# Changing a minibinder against a bacterial GIY-YIG protein

Our target was a bacterial GIY-YIG domain-containing protein.

Target sequence: MGKTYFVYILASRKYGALYIGVTNDLVGRVYTHREELVRGQTSRYHIHSLVYFEVFEDIDEAILREKRLKKWRRAWKIELIEQGNPEWTDLYPELAAHW

Starting binder sequence: DKRRAVIKRIAKEHAQASREILAKLQAAPDRANKGDTEEIEAEIKSLKKEASKYAGVGFLEAIRNN

Here is the predicted structure of the unmutated complex.
């Protein structure tokens, strides 16, 4: 049974600082960012809102996507977010409620 | 348990449905280095729209409706 992986984008606010990561446990990983349980960029700049994510079955594809997405221009990342989430609504509460 | 199984099924379906779309999106900046940029930009916009059906808000909509 294959696992699923997520490439996700966190934001500090609409048009704020962005953080991109990859995980096999989206709700758990975003929870740690929101609670600032790990030291790093997200805790330093309060980058906690889940504004976008993509789903993968293949870990190598997810890692490649994460690496390439990190190198995208900021404007391209914003366009990607706004295609489905123009108000940058935090997707975590509803996701966690179903999870 | 039943809820987790539904979420896992939807995640697998969405990962499969979006695989080629995302691969094309990753290649798009390389293809836009010359020539007919308007056609390539239109293709990128279409790919982003198609990808949104299976990512972020689209994924949540699928969960909500199941």
């Amino acid at each position: 049974m294959g696992k699923t992986y997520f490439v996700y984008i966190l934001a500090s606010r609409k048009y704020g600082a962005l953080y991109i990561g990859v995980t096999n446990d989206l709700v758990g990983r975003v929870y740690t960012h929101r609670e600032e349980l790990v030291r790093g960029q997200t805790s330093r700049y309060h980058i906690h809102s889940l504004v976008y994510f993509e789903v993968f079955e293949d870990i190598d594809e997810a890692i490649l996507r994460e690496k390439r997405l990190k190198k995208w221009r900021r404007a391209w990342k914003i366009e990607l977010i706004e295609q489905g989430n123009p108000e940058w609504t935090d997707l975590y509460p509803e996701l966690a409620a179903h999870w | 348990d039943k809820r987790r199984a539904v979420i896992k099924r939807i995640a697998k379906e969405h990962a499969q449905a979006s695989r080629e779309i995302l691969a094309k999106l990753q290649a798009a900046p390389d293809r836009a280095n010359k020539g007919d940029t308007e056609e390539i930009e239109a293709e990128i916009k279409s790919l982003k729209k198609e990808a949104s059906k299976y990512a972020g808000v689209g994924f949540l909509e699928a969960i909500r409706n199941n």

Every structure and binding effect here was predicted by a model, and none was measured in an experiment.

## 1. K49H and S52L

We began with K49H and S52L in the binder's second helix, and predicted binding was weaker. Position 49 only grazed target Q83 either way, while L52 kept serine's contact with Q83 and added target G84. Those contacts did not explain the loss, and the start remained the parent sequence.

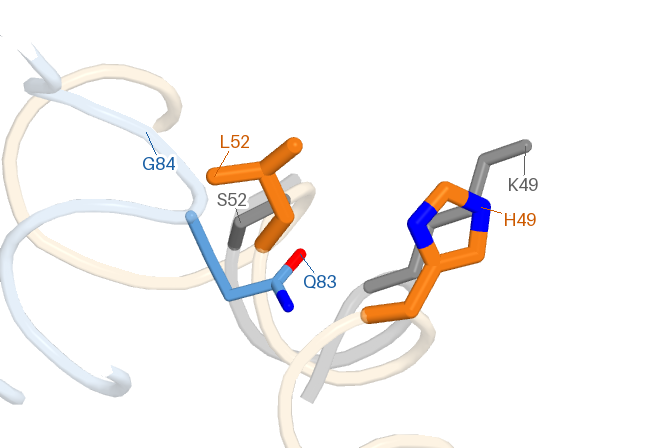
S52L and K49H beside target Q83 and G84, with old side chains gray, new ones orange and target residues blue. Only one of the repeated predictions is pictured each time, with dashes for its possible hydrogen bonds; the description keeps to bonds found in a majority of the models.

## 2. Q26E

Next came Q26E in the first helix, with predicted binding essentially unchanged. Glutamate still lay against target R65 and R68 but lost glutamine's hydrogen bonds, so those bonds may have mattered little. The change was not kept.

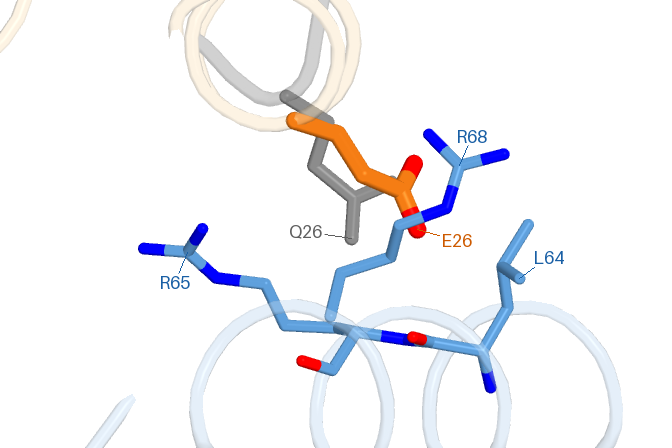
Q26E with target L64, R65 and R68.

## 3. Q26E and T37S

Pairing Q26E with T37S also left predicted binding level. This time E26 formed a salt bridge with target R65 and kept its backbone hydrogen bond to target R68, to no evident benefit. Binder loop position 37 made no lasting contact either way. Neither change was retained.

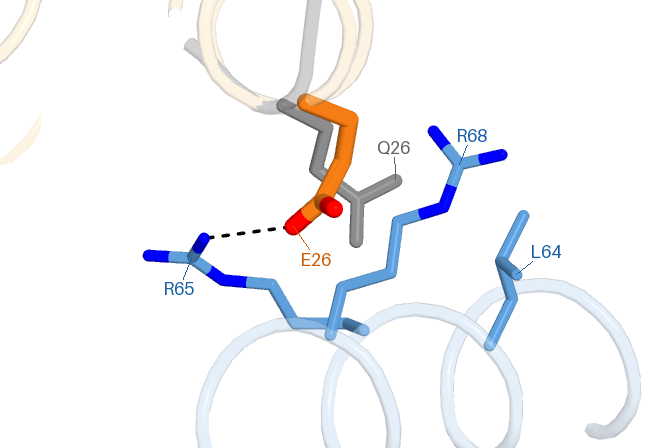
Q26E in the paired variant, near target L64, R65 and R68.

## 4. Q16R and K48M

With Q16R and K48M, predicted binding was much stronger. In the first helix, R16 replaced a hydrogen bond to target E57 with a salt bridge. In the second, K48 had paired with target E79 and rested on Q83; methionine gave up the charge pair and settled among target W72, W76, E79, L80 and Q83.

A flexible, nonpolar side chain plausibly suited that largely hydrophobic patch. Binder A32 and I44 also reached target W76, and binder E41 paired with target R73. This variant became the parent sequence.

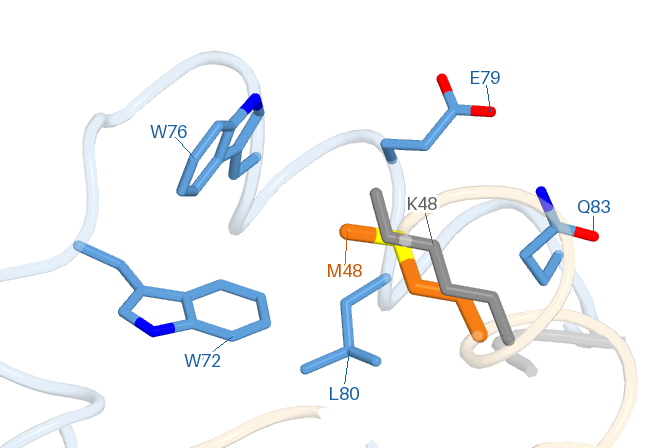
K48M among target W72, W76, E79, L80 and Q83.

## 5. P29W and I63H

P29W and I63H together weakened predicted binding and were dropped. In the first helix, proline had touched target W72 and W76, but tryptophan met only W72, and nearby binder Q26 lost contact with target R65. In the third helix, position 63 stayed against target H98. The bulky tryptophan may have fitted poorly, though either change could have been responsible.

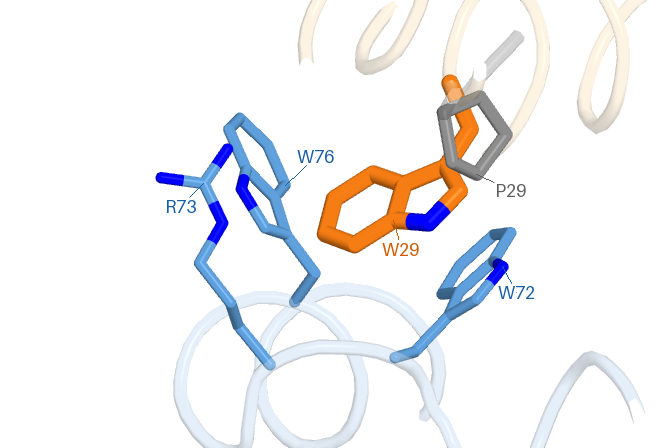
P29W beside target W72, R73 and W76.

## 6. A11Q and Q26A

After A11Q and Q26A, both in the first helix, predicted binding was much weaker. A11 had sat against target T4, and Q26 against target R65 and R68. The variant could not be placed reliably, so crowding at 11 and lost packing at 26 remained guesses. The parent sequence stood.

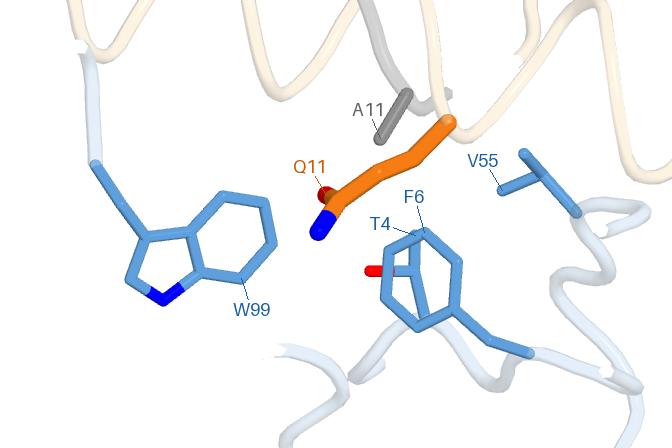
A11Q laid onto the parent sequence's pose, near target T4, F6, V55 and W99.

## 7. L22F and D30E

Another first-helix pair, L22F and D30E, made little difference to predicted binding. Phenylalanine kept leucine's contacts with target E54 and F56 and added R65, while E30 lost the salt bridge to target R68. The effects may have cancelled, or both may have been small. Neither change went forward.

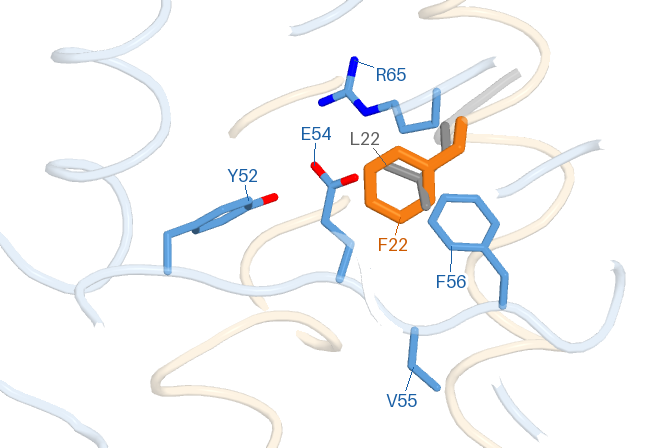
L22F with target E54, F56 and R65.

## 8. R19E and A55E

R19E with A55E gave far weaker predicted binding and was discarded. R19, in the first helix, had formed a salt bridge with target E61, and binder loop residue A55 had nestled against target Y52 and E54. No dependable pose emerged, but each change put a negative charge where a target glutamate had been close, making repulsion a reasonable inference.

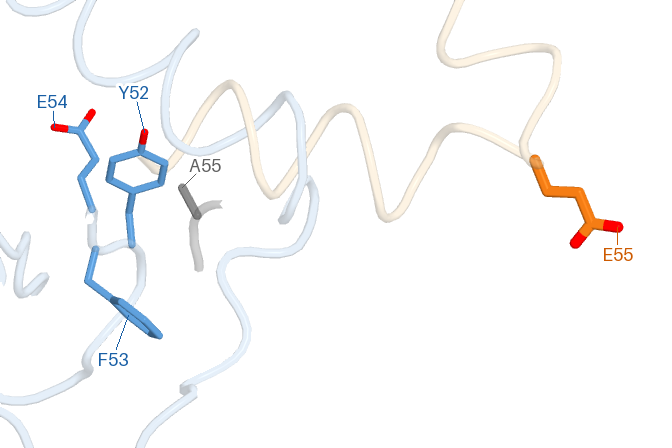
A55E laid onto the parent sequence's pose, beside target Y52, F53 and E54.

## 9. R16Q

This step made the single reversal R16Q, and predicted binding held steady. A hydrogen bond to target E57 apparently served as well as the salt bridge, which pointed to K48M as the main source of the gain in step 4. The parent sequence kept R16.

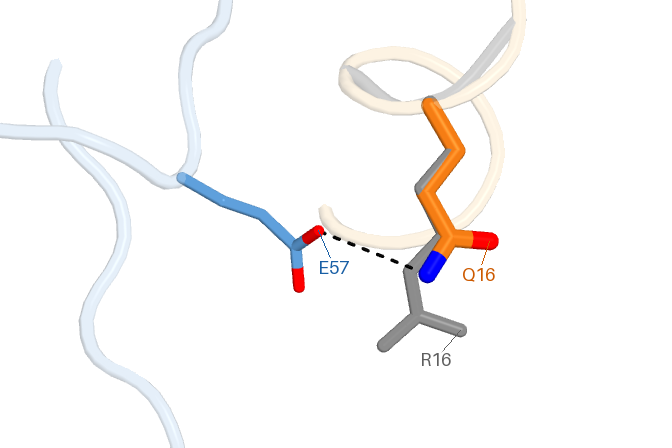
R16Q beside target E57.

## 10. K45Q and I63Y

With K45Q and I63Y, predicted binding came out weaker. K45, in the second helix, had leaned on target E79, whereas glutamine only brushed E79 and Q83. Y63 still met target H98. Losing a positive charge near an acidic residue may have hurt, but so might the larger ring at 63. Both changes were left behind.

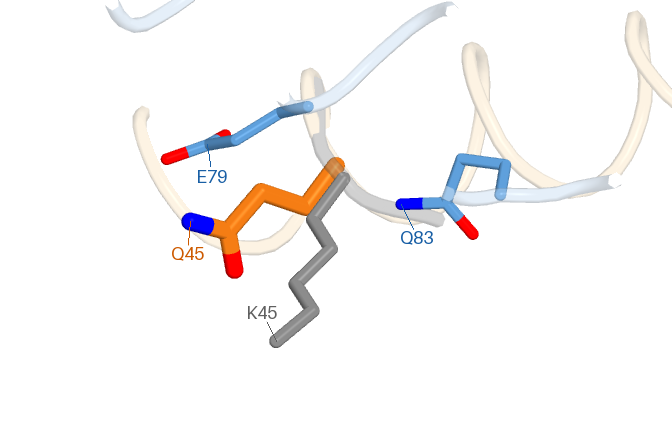
K45Q near target E79 and Q83.

## 11. A51L

On its own, A51L in the second helix strengthened predicted binding. Alanine had made no lasting contact, while leucine lightly touched target Y52, E54, R65 and L80, perhaps filling spare room. Binder L22 and Q26 also gained contacts with target R65, although some packing was lost elsewhere. L51 joined the parent sequence.

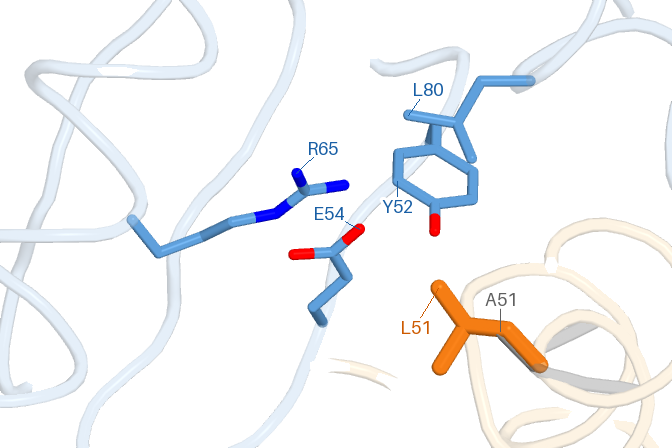
A51L among target Y52, E54, R65 and L80.

## 12. R3G and A32V

R3G and A32V, at opposite ends of the first helix, left predicted binding about where it was. Glycine lost arginine's hydrogen bond to target H98, and valine gained contact with target W76. The exchange was not carried forward.

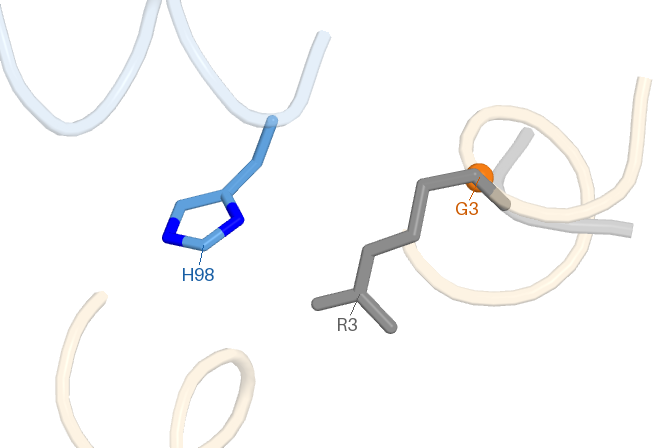
R3G near target H98.

## 13. Y54I and L60M

When Y54I was combined with L60M, predicted binding became much weaker. In the second helix, position 54 lost its faint touch on target V55. In the third, M60 kept target E94 and L95 but traded L91 for F53. These modest shifts hardly explained so large a drop, though tyrosine or leucine may have supported the binder's own shape. The parent sequence retained both.

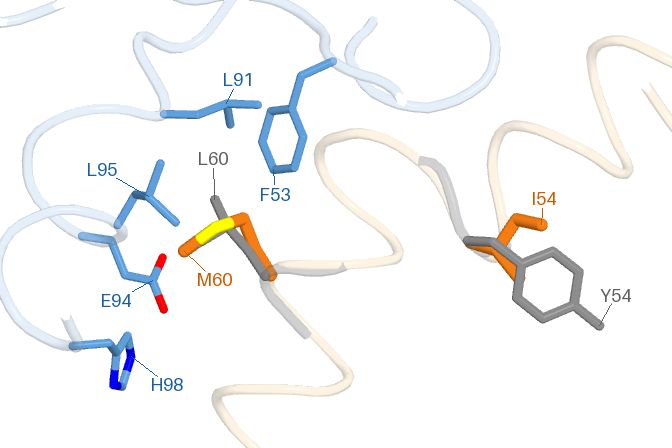
L60M and Y54I with target F53, L91, E94 and L95.

## 14. R3N and M48V

For R3N with M48V, predicted binding was roughly unchanged, and neither was adopted. N3 lost the hydrogen bond to target H98. V48 no longer reached target W72 or W76 but stayed against E79, L80 and Q83. So the advantage at binder position 48 probably lay more in being nonpolar than in reaching the tryptophans.

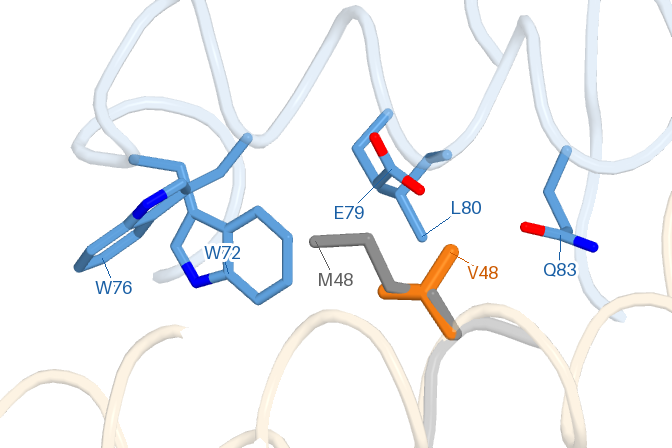
M48V among target W72, W76, E79, L80 and Q83.

## 15. K2E and P29V

K2E and P29V, both in the first helix, produced stronger predicted binding. Position 2 had no stable target contact either way. Proline had touched only target W76 in this parent sequence, while valine met W72 as well. Binder A32 regained target W76, and binder D36 paired with target R73.

A compact hydrophobic group between the tryptophans was a plausible cause, but neither change was tested alone. Both entered the parent sequence.

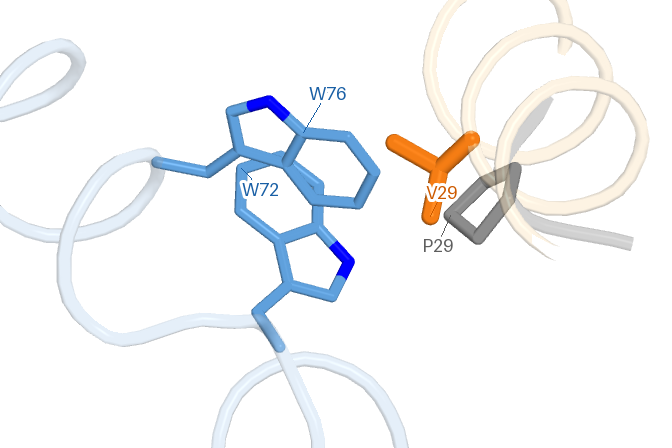
P29V beside target W72 and W76.

## 16. I63E

I63E, in the third helix, had no appreciable effect on predicted binding. Isoleucine had rested on target H98; glutamate instead lay against target W99 and hydrogen-bonded to it, apparently an even trade. The parent sequence kept I63.

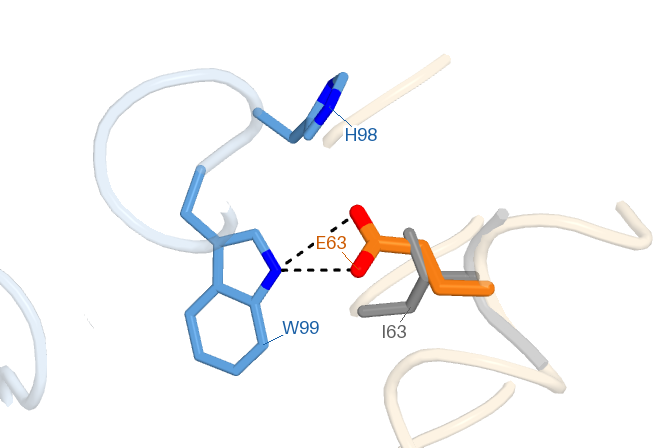
I63E with target H98 and W99.

## The resulting design

The best design came from step 15. It carried K2E, Q16R, P29V, K48M and A51L, and its predicted binding was much stronger than the start's, with a confidently modelled interface.

Final binder sequence: DERRAVIKRIAKEHARASREILAKLQAAVDRANKGDTEEIEAEIKSLMKELSKYAGVGFLEAIRNN

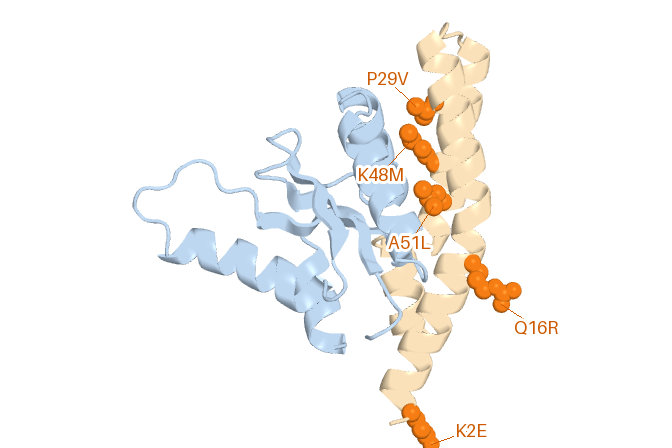
The whole final complex, with the target pale blue, the binder pale orange and side chains that differ from the start as orange spheres.

So what did this target want? The predictions favored moderately sized nonpolar side chains around target W72, W76 and L80: methionine or apparently valine at binder position 48, leucine at 51 and, less certainly, valine at 29.

They also favored keeping binder R19 opposite target E61, small A11 and A55, a long polar residue at 26, and Y54 and L60, although that evidence came largely from paired changes. Binder G56, V57 and F59 completed the modelled interface around target F53, V55 and L91 but were never varied. Binder positions 3 and 16 tolerated the substitutions tried.

The changes to avoid, each seen only in a pair with weaker predicted binding, included acids facing target E54 and E61, bulky residues at binder positions 29 and 52, rings at 63 and loss of the charge at 45. Overall, the predictions rewarded well-fitted nonpolar packing more than added salt bridges.